The target is a LysM peptidoglycan-binding domain-containing protein from the cyanobacterial order Oscillatoriales. Its site combines a stretch of helix with neighboring strands and loops, offering both hydrophobic side chains and exposed backbone.

The target sequence is: MTQTYIVKKGETLADIAEMFYGTRNWKPIYDANRNVIGPNPNAIVPDRQLLIPDLYTVQTGDTLARIAKSYYGNPYDWPRIYKANRDLIGNDPKKIIPGQLLVIPG

The binder is a nanobody, which starts as: QVQLQESGGGLVQAGGSLRLSCAASGSSISGLTVGWYRQAPGKQREFVAISKDDRTIYAGSVKGRFTISRDNAKNTVYLQMNSLEPEDTAVYYCNVREGGFGYWGQGTQVTVSA

Here is the predicted structure of the unmutated complex.
């Protein structure tokens, strides 16, 4: 479910996030590629291949715990997903809605 | 709520072309992010093409051979697939995104024979 992408000249991580996620939430991409990008998230290089964390579409009957079990093998890792998607989900982690797009941190 | 229906898949010989269509209903796709994804048997789903505003991106494996387009008046997304290879065999899915929500079709099978 992790995609790959080759950086175009002049792109930032935020630009890439906008195409894949619909927001400029670049941090999950940076965290997944820290070894390649190094300590400065602004130092991305054209033609470099990046791993793009998956954007999961919530299905009827999903919970964050079920999604975490599917992606991480451990339902108790659901707070990682919640933290990455707090603005969309809001204050109640049980209130996810079918069709919502959740970034799945690596 | 957007509903999507793909069509245009089928069996084609290597080197051939197909045009996939994705008819949207329930809401206009004008101004929305649209895309095509594919999943081959035993493999993970991968992006093929994404279009947002005046920008498009393509998977490296299809660049130069595939073209995403849309017709907002018909509320339809297209994927023109040229120079098809057996490795392009997959179920192709249309995707439309609005805000924090994503909508998917049921998929259409494309099979490319040698």
């Amino acid at each position: 479910m992790t995609q790959t992408y080759i950086v175009k000249k002049g792109e930032t991580l935020a630009d890439i996030a906008e195409m894949f996620y619909g927001t400029r939430n670049w941090k999950p991409i940076y965290d997944a590629n820290r070894n390649v990008i190094g300590p400065n998230p602004n130092a991305i290089v054209p033609d470099r291949q990046l791993l793009i964390p998956d954007l999961y579409t919530v299905q009827t009957g999903d919970t964050l715990a079920r999604i975490a079990k599917s992606y991480y093998g451990n339902p108790y890792d659901w707070p990682r997903i919640y933290k990455a998607n707090r603005d969309l989900i809001g204050n109640d982690p049980k209130k996810i809605i079918p069709g919502q797009l959740l970034v799945i941190p690596g | 709520q957007v509903q999507l229906q793909e069509s245009g898949g089928g069996l084609v010989q290597a080197g051939g072309s197909l045009r996939l269509s994705c008819a949207a209903s329930g809401s206009s796709i004008s101004g929305l992010t649209v895309g095509w994804y594919r999943q081959a048997p035993g493999k993970q789903r991968e992006f093929v093409a994404i279009s947002k505003d005046d920008r498009t991106i393509y998977a490296g494996s299809v660049k130069g051979r595939f073209t995403i387009s849309r017709d907002n008046a018909k509320n339809t997304v297209y994927l023109q697939m040229n120079s098809l290879e057996p490795e392009d065999t997959a179920v192709y899915y249309c995707n439309v995104r609005e805000g924090g929500f994503g909508y998917w079709g049921q998929g259409t099978q494309v099979t490319v024979s040698a």

Residues are numbered sequentially along each chain, without an antibody numbering scheme. Every structure and binding effect here is computed, not measured. Each variant is made from the best design so far, called the template.

The first variant is R97->A/F101->M, both in CDR3. Binder R97 hydrogen-bonds to the backbone of target M19 and F20 and rests against target L101, while binder F101 lies across target I97, G99 and Q100. Versus the template, the variant is predicted to bind far worse. No reliable complex emerges. Shrinking these side chains probably removes too much of the interface, though the blame cannot be divided between them.

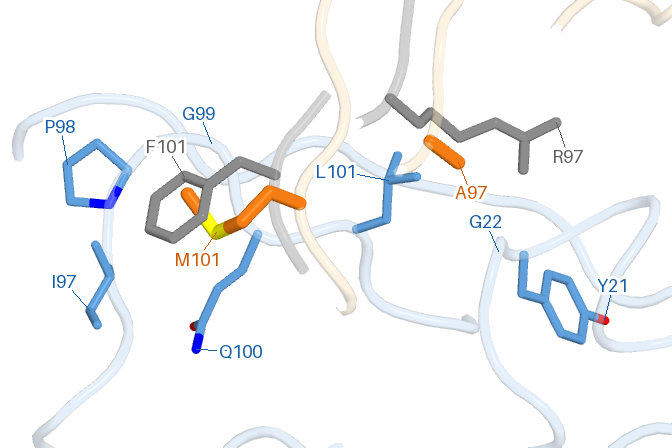
R97->A/F101->M, with old side chains in gray, new ones in orange, and target residues including Y21, I97, Q100 and L101 in blue. Throughout, dashed lines are the polar contacts of just the one model drawn; the text counts only contacts that most of the models share.

In R55->W/G102->P, the binder gives up a CDR2 arginine touching target M19 and a CDR3 glycine whose backbone pairs with that of target G99. The edits badly hurt modelled binding, leaving no dependable binding mode. Proline has no amide hydrogen and restricts the backbone, so it may break the pairing, but the bulky tryptophan could also be responsible.

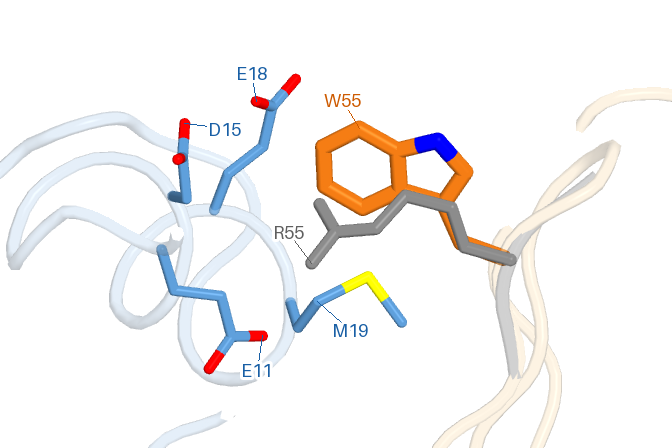
R55->W, laid onto the template's pose, beside target E11, D15, E18 and M19.

G100->N adds a side chain to a CDR3 residue that makes a backbone hydrogen bond with target L101. Predicted binding improves. The asparagine keeps that bond and reaches target L88, while binder R97 gains contact with target L55. The benefit probably comes from covering more surface with the pairing intact. This variant becomes the template.

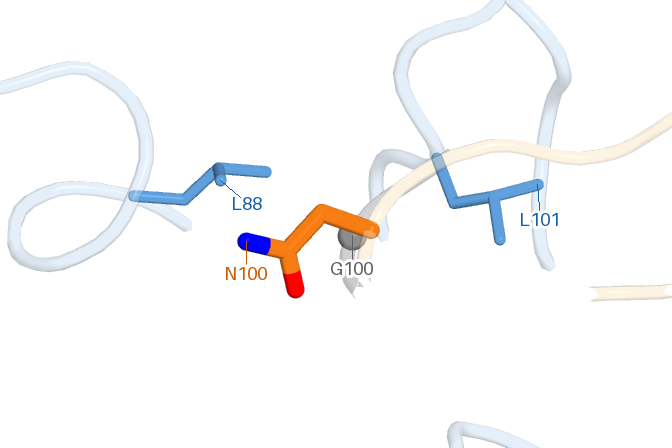
G100->N with target L88 and L101.

R97->F replaces the arginine that bonds to the backbone of target M19 and F20 and now touches target L55 and L101. The variant is expected to bind worse than the template. The ring settles among target Y21, G22, L55 and L101, but it cannot donate hydrogen bonds, and the added packing apparently fails to repay their loss.

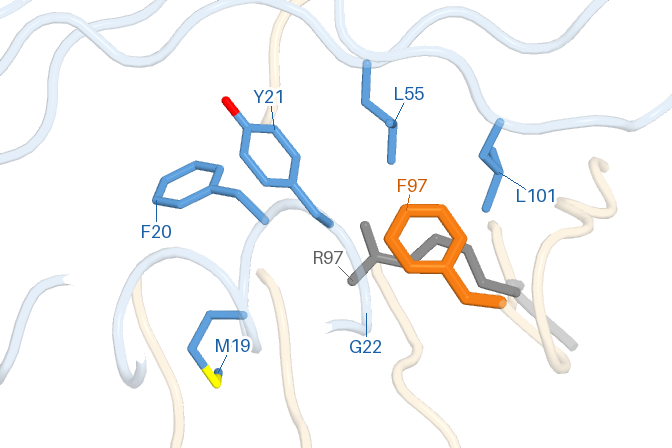
R97->F among target M19, F20, Y21, G22, L55 and L101.

T33->R lengthens a CDR1 residue that only grazes target M19. In the computed evaluation, it hurts binding severely. Binder R33 bonds to the backbone of target M19 and F20, but binder R97 loses its bond to target M19, and binder T56 loses its own to target K8. The two arginines plausibly compete for the same carbonyl oxygens while repelling each other.

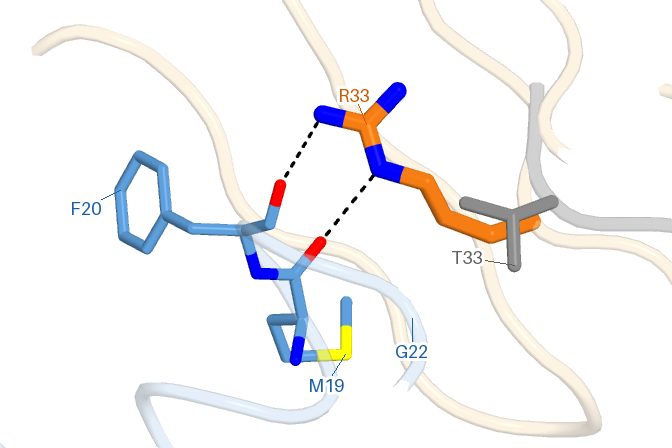
T33->R near target M19, F20 and G22.

N100->Y swaps out the asparagine that touches target L88 and pairs with the backbone of target L101. Modelled binding suffers. Tyrosine keeps both interactions, so the local contacts do not explain the drop, although elsewhere binder F47 loses touch with target Y5.

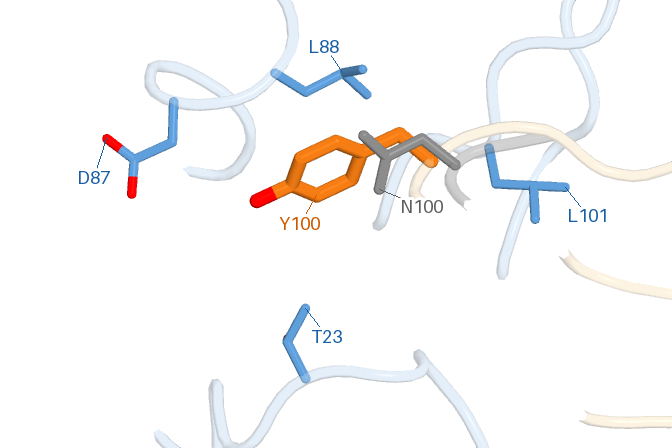
N100->Y with target T23, D87, L88 and L101.

I57->N puts a polar group in CDR2, where isoleucine nestles against target Y5, M19 and F20. Against the template, the prediction is much weaker binding. Asparagine still touches target Y5 and F20 and bonds to the backbone of target T4, and binder T33 gains hydrogen bonds too. However, binder F47 separates from target Y5 and F20, and binder I50 from target M19. New polar contacts seem a poor trade for this hydrophobic cluster.

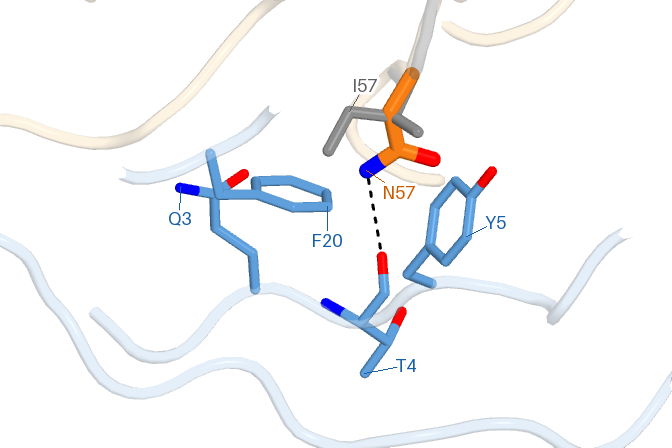
I57->N near target Q3, T4, Y5 and F20, with the old binder laid onto the new pose.

I50->R changes another CDR2 isoleucine, this one sitting against target M19 and F20. The edit does great harm to predicted binding, and the nanobody finds no convincing placement. A long, charged side chain is probably hard to bury against these nonpolar residues.

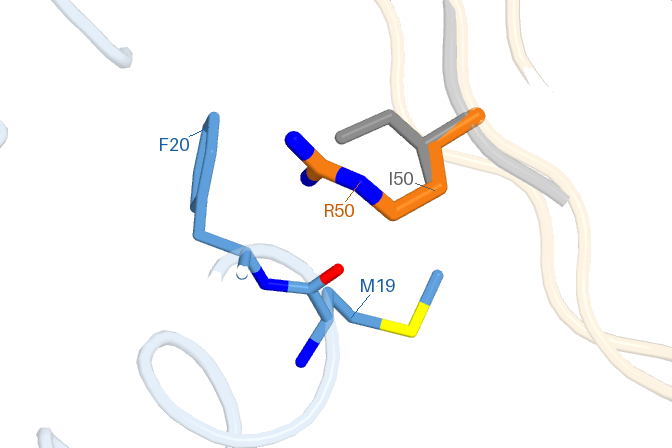
I50->R, laid onto the template's pose, beside target M19 and F20.

R97->Y exchanges the arginine spanning the backbone of target M19 and F20 and target leucines L55 and L101 for a phenol ring. Computed binding suffers greatly, with no trustworthy complex to inspect. Since phenylalanine costs less, the extra hydroxyl may fit poorly here.

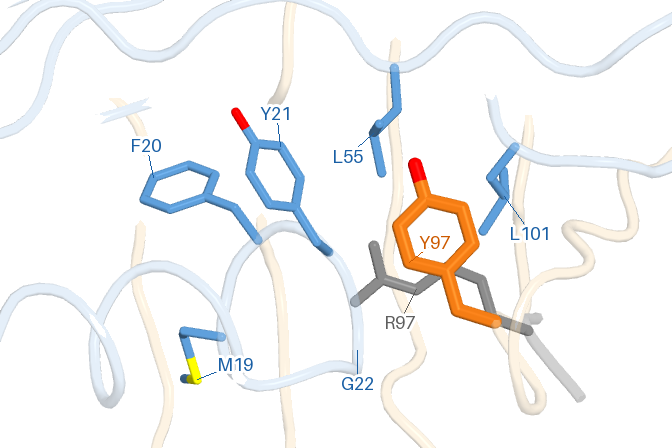
R97->Y with target M19, F20, Y21, G22, L55 and L101.

I50->F keeps the residue facing target M19 and F20 hydrophobic but enlarges it. The variant is modelled to bind far worse than the template, and its position on the target is uncertain. The space may simply be too tight for a rigid ring.

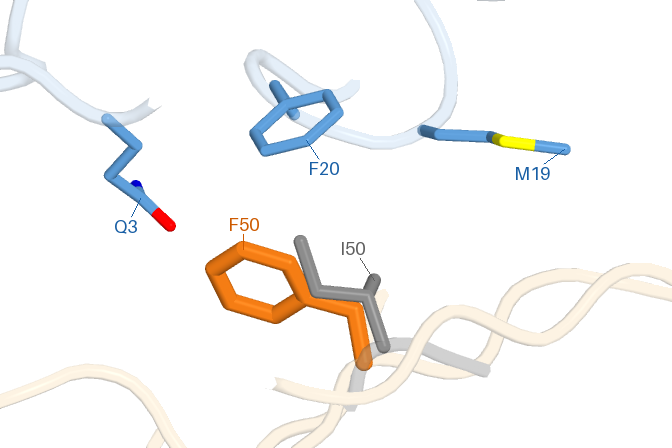
I50->F near target Q3, M19 and F20.

I50->A trims the same contact with target M19 and F20 to a methyl group. This sharply hurts predicted binding. Alanine only brushes target M19, and binder R97 loses its bond to that residue. Gains elsewhere, including a salt bridge from binder K52 to target E18, apparently cannot offset the missing packing.

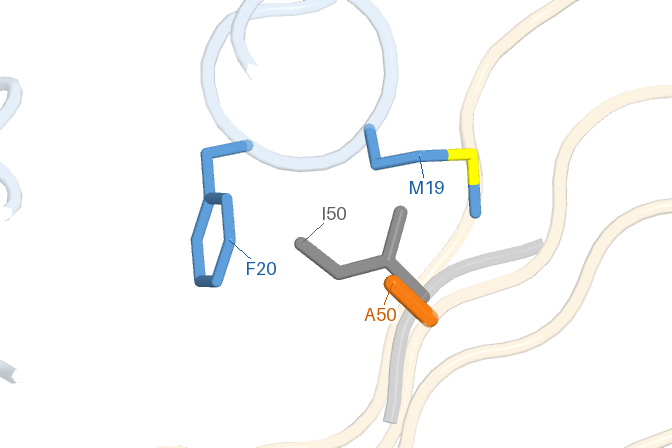
I50->A facing target M19 and F20.

R97->L/N100->I replaces both the arginine bonded to target M19 and F20 and the asparagine beside target L88. Predicted binding is essentially unaffected, and the template stays. Binder L97 lies against target Y21, L55 and L101, binder I100 keeps the asparagine's contacts, and binder F101 slips off target I97. Hydrophobic packing may make up for the lost hydrogen bonds, but neither edit is tested alone.

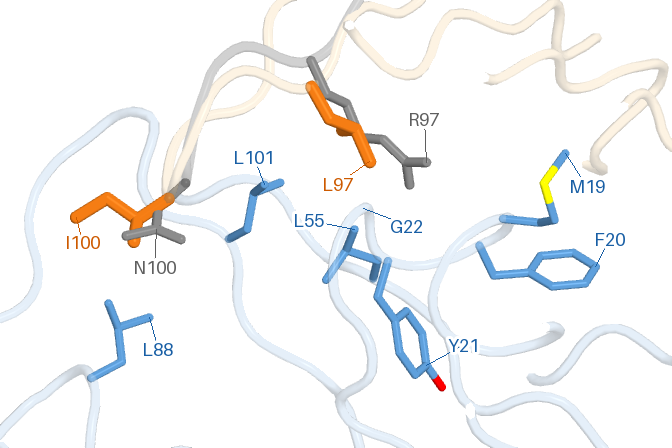
R97->L/N100->I among target residues including M19, F20, Y21, L55, L88 and L101.

T56->I alters a CDR2 residue that hydrogen-bonds through its backbone to target K8. The variant is expected to bind about as well as the template, and is not carried forward. The bond survives, which suggests that the side chain matters little here.

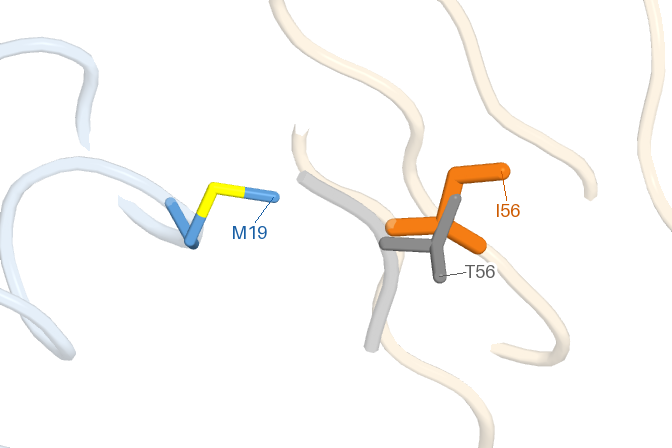
T56->I shown with target M19.

R97->D reverses the charge of the residue that bonds to the backbone of target M19 and F20. Computed binding takes a heavy loss, and no credible complex forms. Aspartate cannot donate hydrogen bonds to those carbonyls, and its charge is probably unwelcome beside the target's leucines.

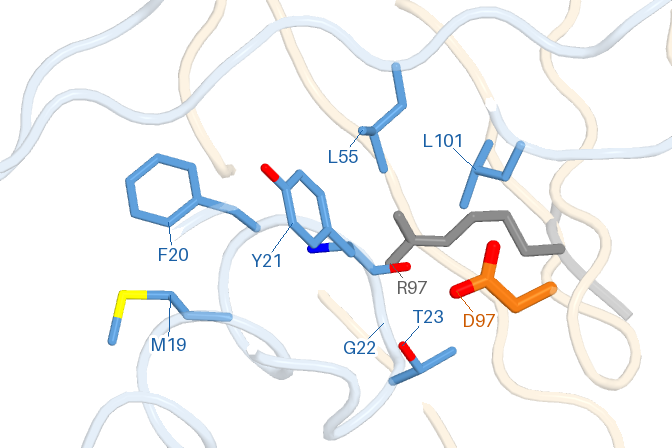
R97->D with target residues including M19, F20, Y21, L55 and L101.

G102->T adds a branched side chain to the glycine paired with target G99. Modelled binding suffers badly. The pairing holds and threonine touches target L101, but binder R97 loses its bonds to target M19 and F20 and its contact with target L55. The added bulk seems to push that arginine out of place.

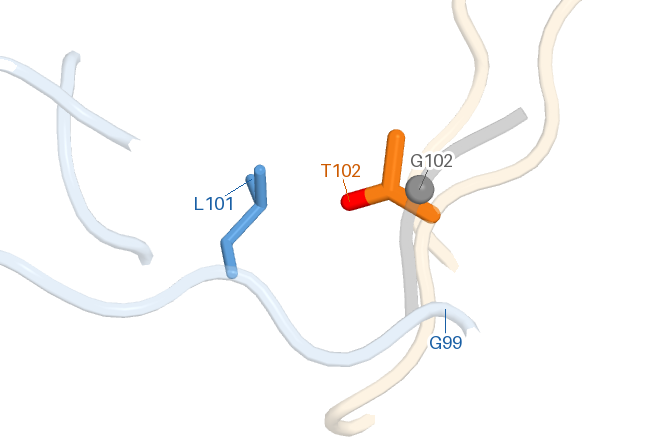
G102->T beside target G99 and L101.

I50->V/F101->Y shortens the isoleucine on target M19 and F20 and adds a hydroxyl to the ring over target I97, G99 and Q100. Relative to the template, the pair is predicted to bind far worse. With no reliable structure, this variant alone cannot show which edit costs more.

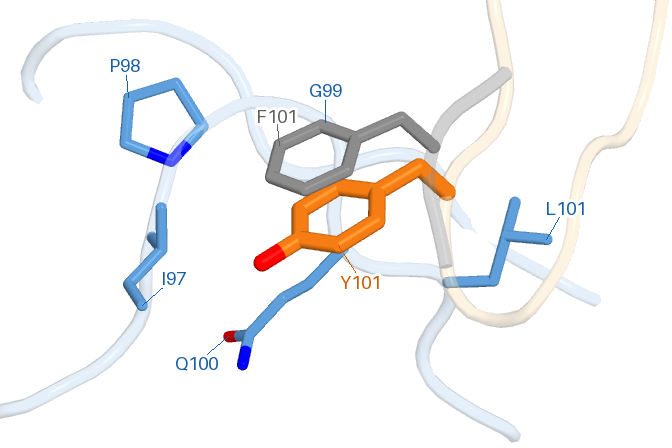
The F101->Y edit of this pair, beside target I97, P98, G99, Q100 and L101.

F101->Y by itself changes only the ring over target I97, G99 and Q100. It hurts predicted binding, though less than the pair does. Tyrosine keeps target G99 and Q100 but loses I97, perhaps because the ring shifts to accommodate its hydroxyl. The comparison suggests that valine at binder position 50 carries a cost of its own.

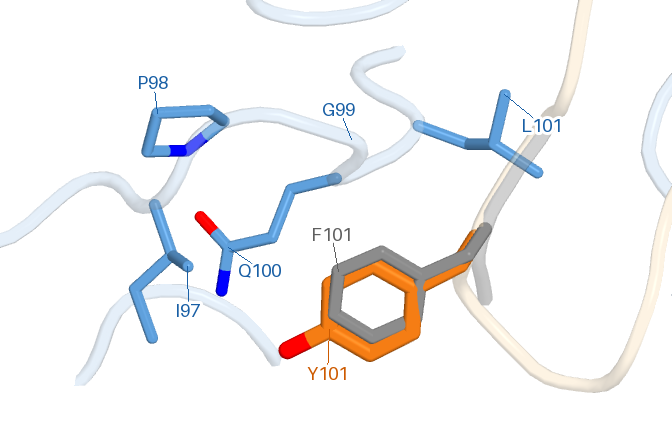
F101->Y alone, beside target I97, P98, G99, Q100 and L101.

T33->R/R97->F edits both the threonine that grazes target M19 and the arginine that bonds to the backbone of target M19 and F20. Predicted binding improves, and this variant becomes the template. Binder R33 takes over those backbone bonds, while binder F97 fits against target Y21, L55 and L101. Binder K52 also gains a salt bridge to target E18, although binder D53 now brings a like charge close to that glutamate.

Each edit is harmful alone, so the benefit belongs to the combination. The likely explanation is that removing the old arginine ends the competition for the carbonyls, and the new one supplies the hydrogen bonds that phenylalanine cannot.

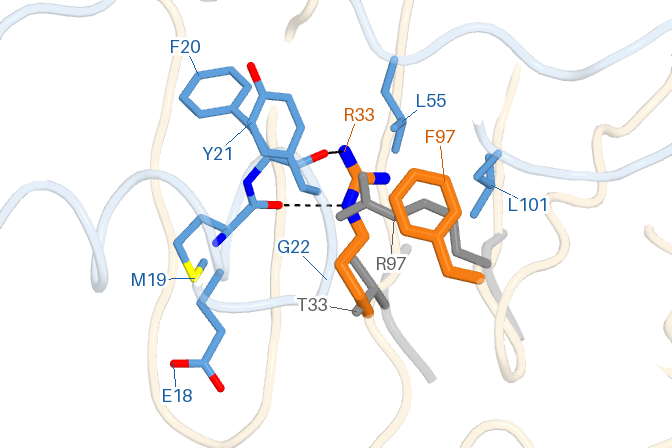
T33->R/R97->F among target E18, M19, F20, Y21, G22, L55 and L101.

The best design overall is therefore T33->R/R97->F/G100->N. It is predicted to bind far better than the starting nanobody, with a confidently modelled interface.

Its sequence is: QVQLQESGGGLVQAGGSLRLSCAASGSSISGLRVGWYRQAPGKQREFVAISKDDRTIYAGSVKGRFTISRDNAKNTVYLQMNSLEPEDTAVYYCNVFEGNFGYWGQGTQVTVSA

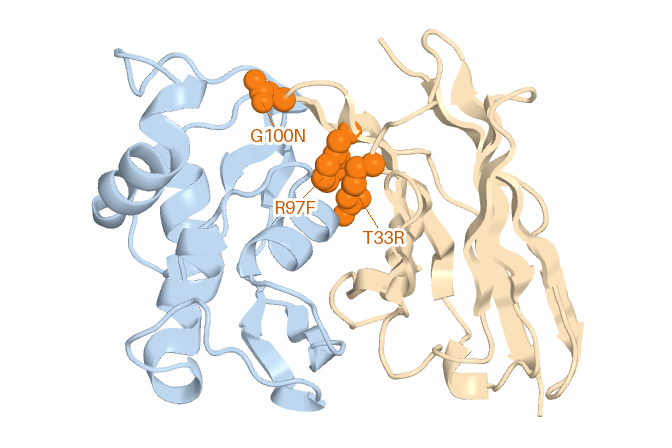
The final complex, with the target in pale blue, the binder in pale orange, and side chains that differ from the start as orange spheres.

For this target, the predictions favor a single arginine donating hydrogen bonds to the backbone of target M19 and F20. The best arrangement tried puts it at binder position 33, with phenylalanine at position 97 covering target Y21, L55 and L101. They also favor isoleucines at binder positions 50 and 57 against target M19 and F20. Along CDR3, binder positions 100 and 102 pair with the backbone of target L101 and G99. The preferred binder residues there are asparagine at 100 to reach target L88, phenylalanine at 101 and glycine at 102.

The predictions argue against arginines at both binder positions 33 and 97, aspartate or tyrosine at 97, a change of size or charge at 50, a polar residue at 57, tyrosine at 100 or 101, and added bulk at 102. Where two binder positions reach the same target atoms, they favor choosing those side chains together.